Interviewer: An exposed leucine sits amid a hydrophobic patch with charged edges on our target, a hemagglutinin from Tannerella.

The target sequence is: MKKIGNIDLTRATKAGHIDFIRAVCEAAEAEEGVLANDVARKAVEALKAAYNEERENLILSNKSLLTDDIHAADTERDGLFTGFKGTVMAQQRMPYADKAKAAKELTQRIKDFRLRRTLQLDEETALLGKLIEECEEKYATHVEQLSVTAYVSALKEANDRVHRLINERMQNQRLRKEAEVDMARRQSDAAYRRLVEVVNAMEVLLGDEAGVGHFIDFMNALIKRYRQVVFAKRKRNKDAAVEG

The starting minibinder is: SARPIRTKIEVVAIATKNNRDAMATARGDGDDDAYQIARRRFHKYGRIRPRLKQELPDYRAEHGPGADDDDDDN

Co-folded model of the target and the binder:
Amino acid sequence: MKKIGNIDLTRATKAGHIDFIRAVCEAAEAEEGVLANDVARKAVEALKAAYNEERENLILSNKSLLTDDIHAADTERDGLFTGFKGTVMAQQRMPYADKAKAAKELTQRIKDFRLRRTLQLDEETALLGKLIEECEEKYATHVEQLSVTAYVSALKEANDRVHRLINERMQNQRLRKEAEVDMARRQSDAAYRRLVEVVNAMEVLLGDEAGVGHFIDFMNALIKRYRQVVFAKRKRNKDAAVEG
Amino acid sequence: SARPIRTKIEVVAIATKNNRDAMATARGDGDDDAYQIARRRFHKYGRIRPRLKQELPDYRAEHGPGADDDDDDN
């Protein structure tokens, strides 16, 4: 008497899991015996729905979004930088030689950073962080002579705010995507176990009249291939010393 | 432990219904061989269903040993 064997799907990679569930769905849809019983047919439909959710959640996990908060913080930072740069540049024409010299030198250093609006946010944040550090250390005397210490402090706070918001969004998006993929995978596993339970019950109770023997043979061959490709390589690398 | 038994009950109930429908189709077609096959399967599966229901833990707690639970979905 045939039975679909056990498999531990929790050890599969995300792609391997989706591939296995897809293969099961395709095989079940090709089997008239499986589809002839409404309990089994509904189990196949549930597995297909779970598979589509799992696949769609994995596809969506690759997208990145910019929030209104990051846009606002970036706009404020850009305004402060424009004001800082403008205030320094304006002092190049001061009638006081020390201020005019400090303004020319700091202006040249600001230009050396090549800060543009076309830079990616992470790149702009890193370059501004370096400029701010130099303004606090190497060019601290220039900053004081030009009376722009408050601008440097405000720019530092605005730059740090952009940095924190970018990291926070990236962490939240990554964690949410992982949780959504994991939940969809658990639903696929539950639907798979239900289908296996129904088909095994059909074979036990109805025998050859169920017409599921070919599907059971396919499933056991699929499980064997999956174990040989996925688990055997992983188990051989890890469990060679622990065999037990 | 009750879930595998409930699944078996669902499967055999559908098989019973399918063979009842097959009897009706065979009679309409005048196919006596198909009718007799479907009738034998209908009665076979119809007898399995109540035996599976008696194996449920809640059935024994509510009805005691030997209670007859005839499902009128016949």

How do they meet?

Designer: That leucine, target L205, touches binder K8 on helix 1 and L52 on helix 2. Helix 1 also reaches target R194 and E197, while helix 2 meets target E209. However plausible, all these structures and binding effects are computed, not measured. Each mutation is made on the template, the best design so far.

Interviewer: How would you classify binder mutation V12I: affinity-enhancing, affinity-reducing or neutral?

Designer: Affinity-enhancing, by prediction. On helix 1, valine only grazes target L205, whereas isoleucine packs against it, as binder V11 now does too. The extra carbon probably fills a gap. This design becomes the template.

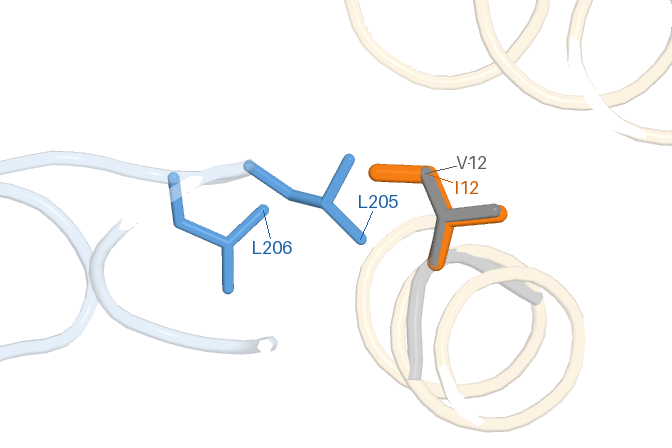
V12I beside target L205 and L206, with the old side chain gray, the new one orange and target residues blue. These views use one predicted model apiece and draw its polar contacts as dashes; a bond that most other predictions lack is treated as absent in the text.

Interviewer: Is binding better after R41N, or not?

Designer: No, it's predicted to be far worse. Binder R41, on helix 2, lies against target E209 and forms a salt bridge with it. With asparagine, no reliable binding pose emerges, plausibly because it lacks both the reach and the charge.

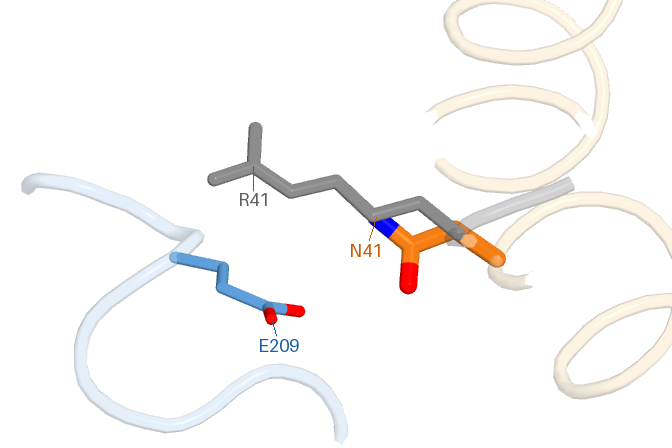
R41N laid onto the template's pose, beside target E209.

Interviewer: Is E10D worth synthesizing for tighter binding?

Designer: Probably not; predicted binding looks unchanged. Binder E10, on helix 1, forms a salt bridge with target R194. The shorter aspartate only brushes target V39 and R194, and binder V11 loses contact with target A201. The bridge seems dispensable.

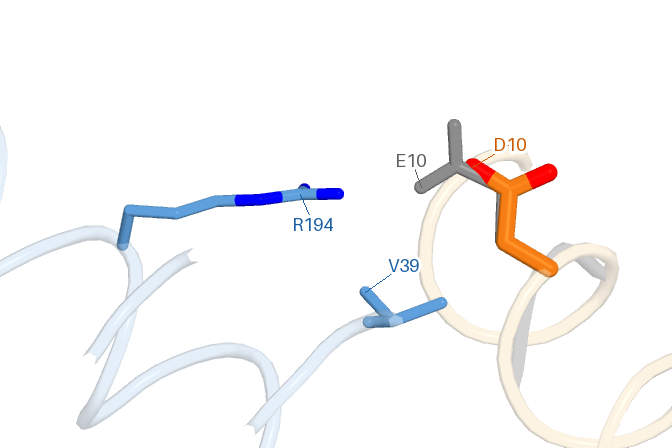
E10D near target V39 and R194.

Interviewer: Is the interaction likely to be reinforced by E10R?

Designer: No, it's expected to be badly undermined. The salt-bridging glutamate is gone and no convincing pose remains. Placing a positive charge opposite target R194 probably causes repulsion.

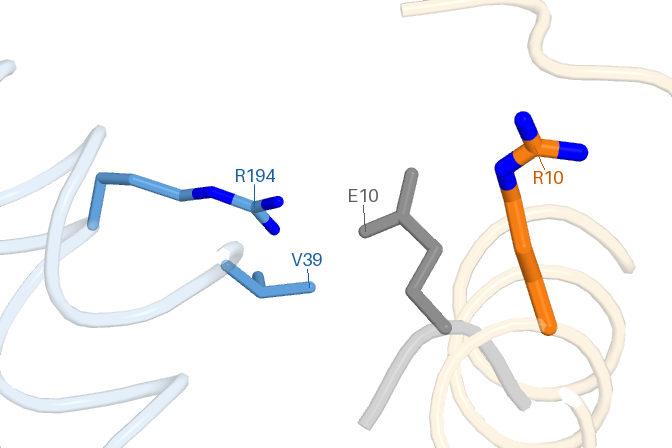
E10R superimposed on the template's pose, near target V39 and R194.

Interviewer: Does P57V enhance affinity, reduce it or leave it alone?

Designer: It enhances predicted affinity. Neither residue at this helix 2 position keeps contact with the target, and binder V11 loses a backbone hydrogen bond to target N37, so the contacts don't explain the gain. Removing a proline may steady the helix. V57 joins I12 in the template.

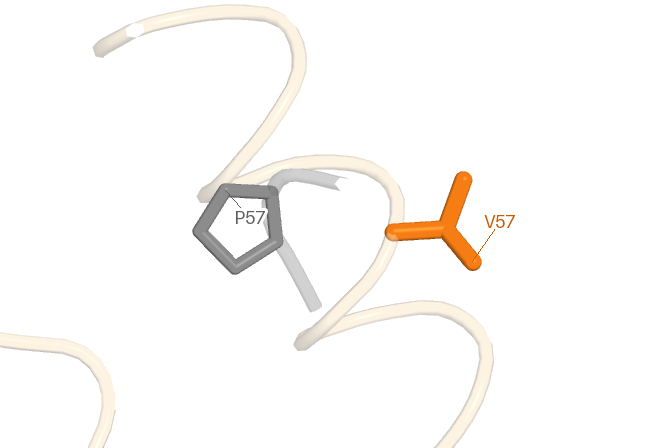
P57V, with no target residue close enough to draw.

Interviewer: Is binding better after V11I?

Designer: No, it's modelled as worse. On helix 1, valine rests against target A201, M202 and L205. Isoleucine adds target V39, V198 and L206, and binder N19 and Y45 gain contacts with target E209. However, binder T7 loses its hydrogen bond to target E197, I14 its packing on target N37, and K44 a salt bridge with target E209. Binder R3 also nears the like-charged target R194. Extra bulk at the centre seems to disturb the edges.

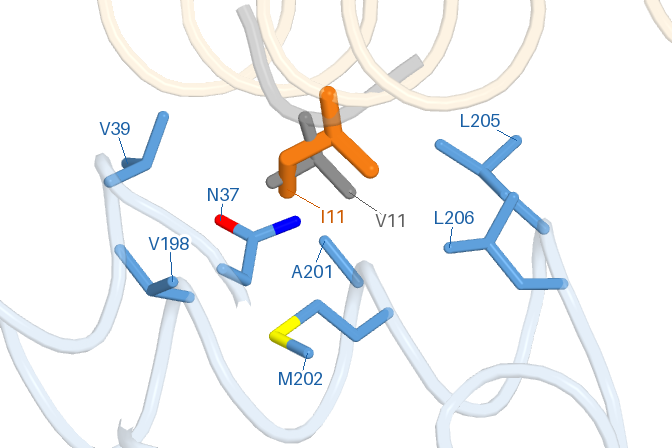
V11I among target V39, V198, A201, M202, L205 and L206.

Interviewer: Would P50A be worth making for a tighter binder?

Designer: Probably not; computed binding is about the same. Neither proline nor alanine at this helix 2 position steadily touches the target, and binder K44 loses its bridge to target E209 without evident cost. Removing a proline doesn't automatically help, and the template keeps P50.

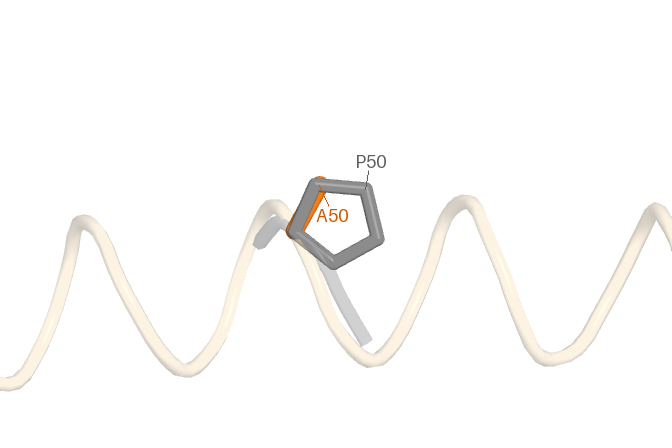
P50A, with no target residue near enough to show.

Interviewer: Is I14S likely to reinforce the interaction?

Designer: Yes, the prediction has it reinforced. Isoleucine on helix 1 leans against target N37 and D38, whereas serine hydrogen-bonds to the D38 backbone. Binder E10 gains packing against target V39, and V11 regains its backbone bond to target N37. A small hydroxyl group probably suits this polar rim better than a hydrocarbon. S14 enters the template.

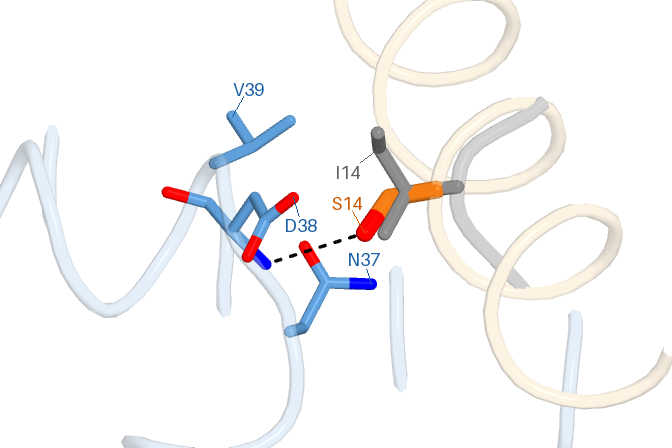
I14S beside target N37, D38 and V39.

Interviewer: How would you classify K8V?

Designer: As strongly affinity-reducing, by prediction. Both side chains touch target L205, but binder E10 loses target V39, V11 loses target A201, and K44 loses its bridge to target E209. Similar losses are tolerated elsewhere, so they hardly explain the drop. Valine's shorter reach or poorer fit in a helix may contribute.

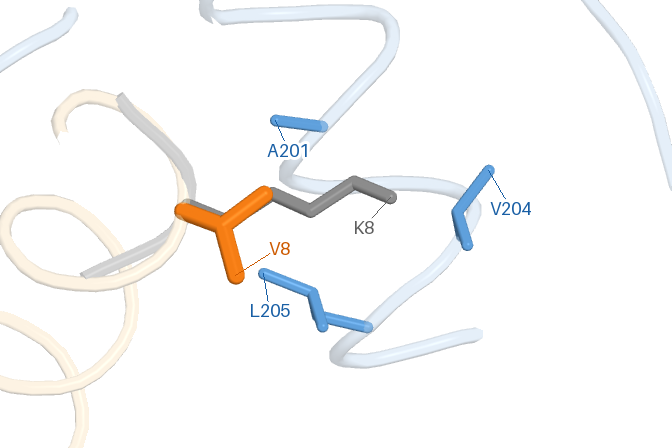
K8V near target A201, V204 and L205.

Interviewer: Does E10L make binding better, or not?

Designer: Not better; it's predicted to be unchanged. Glutamate's packing against target V39 and its bridge to R194 give way to glancing contacts, and binder V11 loses target A201. Again the bridge looks optional.

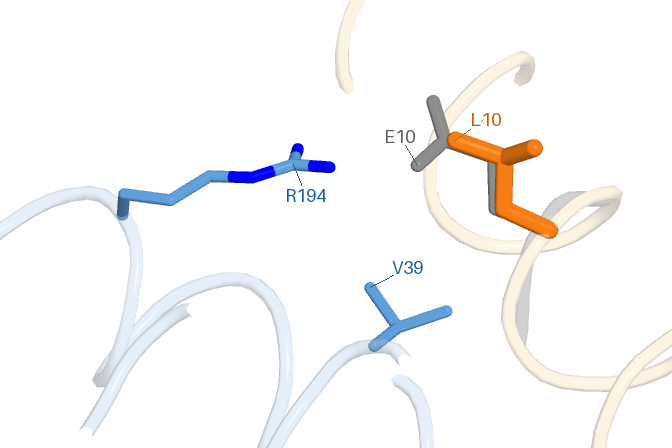
E10L beside target V39 and R194.

Interviewer: If I want tighter binding, should I synthesize E10M?

Designer: Probably not; modelled binding stays about level. Methionine keeps the contact with target V39 but drops the salt bridge, and binder V11 again loses target A201. Uncharged side chains appear acceptable here, though E10 stays in the template.

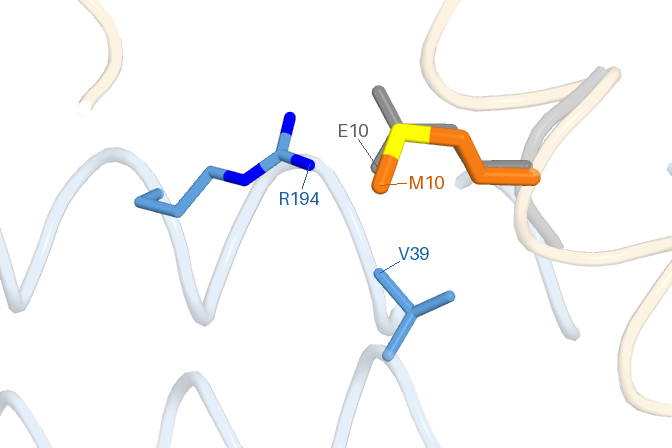
E10M facing target V39 and R194.

Interviewer: Would T7H reinforce the interaction?

Designer: No, it's predicted to undermine it severely. Threonine on helix 1 hydrogen-bonds to target R194 and E197 while nestling against E197 and V198. Histidine yields no dependable pose, perhaps because its ring is too large for that niche.

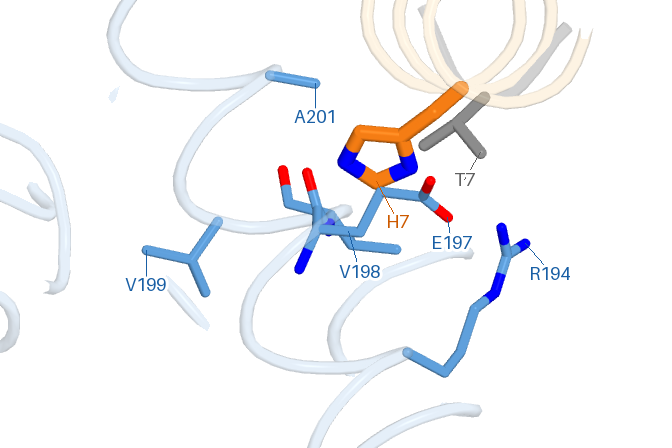
T7H laid onto the template's pose, among target R194, E197, V198, V199 and A201.

Interviewer: Is R41Y enhancing, reducing or neutral?

Designer: It sharply reduces computed affinity. Arginine's packing and salt bridge with target E209 vanish, and tyrosine finds no lasting contact. The binder shifts, and its E10 loses target V39. A rigid, neutral ring apparently cannot replace a flexible, charged chain.

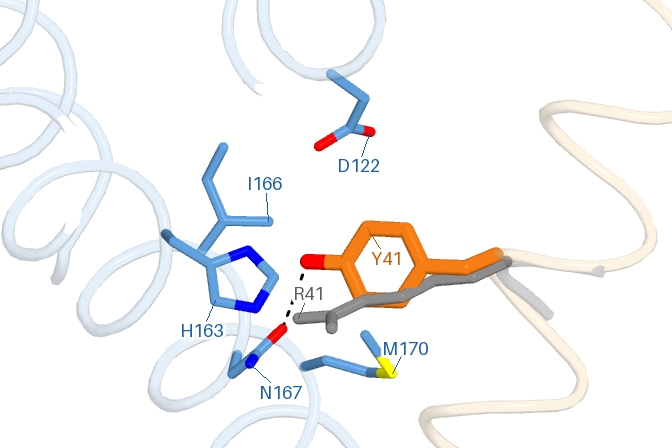
R41Y with the old binder laid onto the new pose, near target D122, H163, I166, N167 and M170.

Interviewer: Is binding better with R41Q?

Designer: No, it's expected to be worse. Glutamine still packs against target E209 but forms no salt bridge. The loss is milder than with asparagine or tyrosine, suggesting that both flexible reach and charge count.

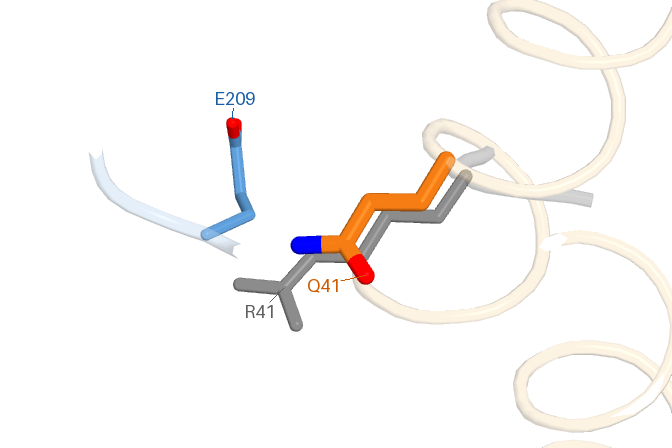
R41Q beside target E209.

Interviewer: Is V11Y worth synthesizing to tighten binding?

Designer: No, it's predicted to bind worse. Tyrosine keeps valine's contacts with target M202 and L205 and adds packing against N37 and L206, but gives up A201 and the backbone bond to N37. Binder K8 and Y45 gain packing, while S14 loses its bond to target D38 and A15 loses target L206. As with isoleucine, bulk seems to unsettle the neighbours.

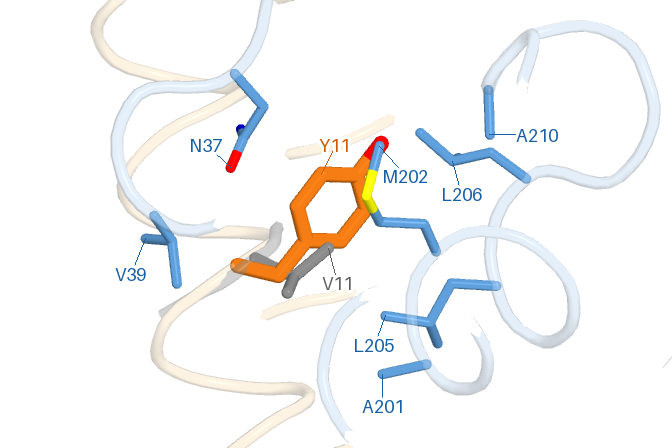
V11Y among target N37, A201, M202, L205 and L206.

Interviewer: Is the interaction likely to be strengthened by Y45F?

Designer: No, it's modelled as weakened. Tyrosine on helix 2 rests on target L206 and hydrogen-bonds to E209. Phenylalanine touches both but has no hydroxyl, so the missing bond is the likely cost.

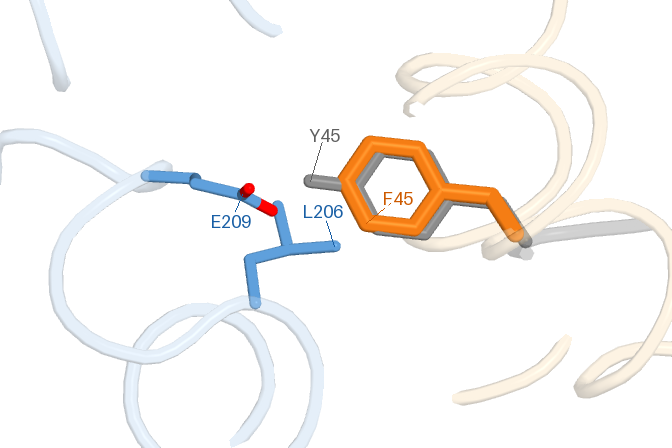
Y45F beside target L206 and E209.

Interviewer: How would you classify V57A?

Designer: Neutral, by prediction. Neither residue holds a target contact. Since alanine does about as well as valine, the earlier gain probably comes from removing proline. The template keeps V57.

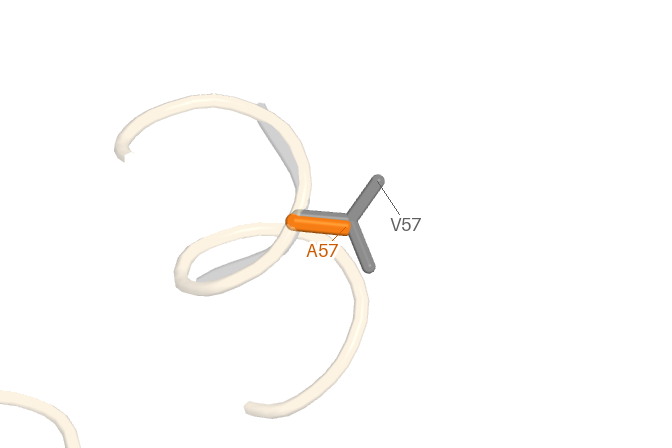
V57A, with no target residue within drawing range.

Interviewer: Which design is best overall?

Designer: The one carrying V12I, I14S and P57V. It is predicted to bind far better than the start, with a confidently modelled interface.

Its sequence is: SARPIRTKIEVIASATKNNRDAMATARGDGDDDAYQIARRRFHKYGRIRPRLKQELVDYRAEHGPGADDDDDDN

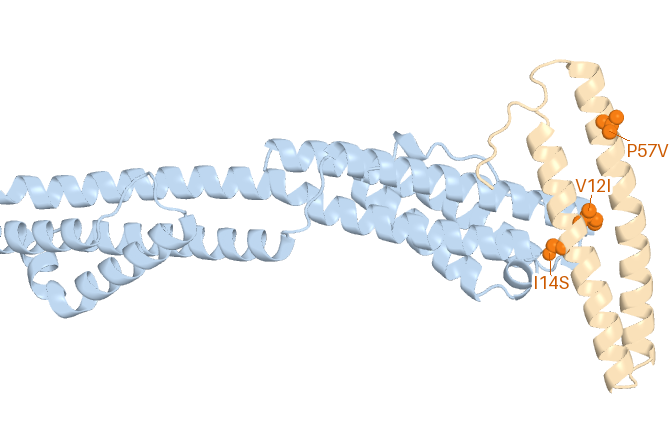
The final complex, with the target pale blue, the binder pale orange and the side chains from V12I, I14S and P57V as orange spheres.

Interviewer: What does this target want from a binder?

Designer: The predictions favor closely fitted hydrophobic packing over target A201, M202, L205 and L206. On the binder, that means valine at 11 and isoleucine at 12, supported by K8, A15 and L52. At the edges they favor small hydroxyl side chains: binder T7 against target R194 and E197, and binder S14 against the target's D38 backbone. Target E209 is best served by a long positive side chain at binder 41 and a tyrosine hydroxyl at 45.

Binder position 10 tolerates acidic or hydrophobic residues, but the predictions argue against arginine there. They also disfavor extra bulk at 7 or 11, valine at 8, neutral replacements at 41 and proline at 57.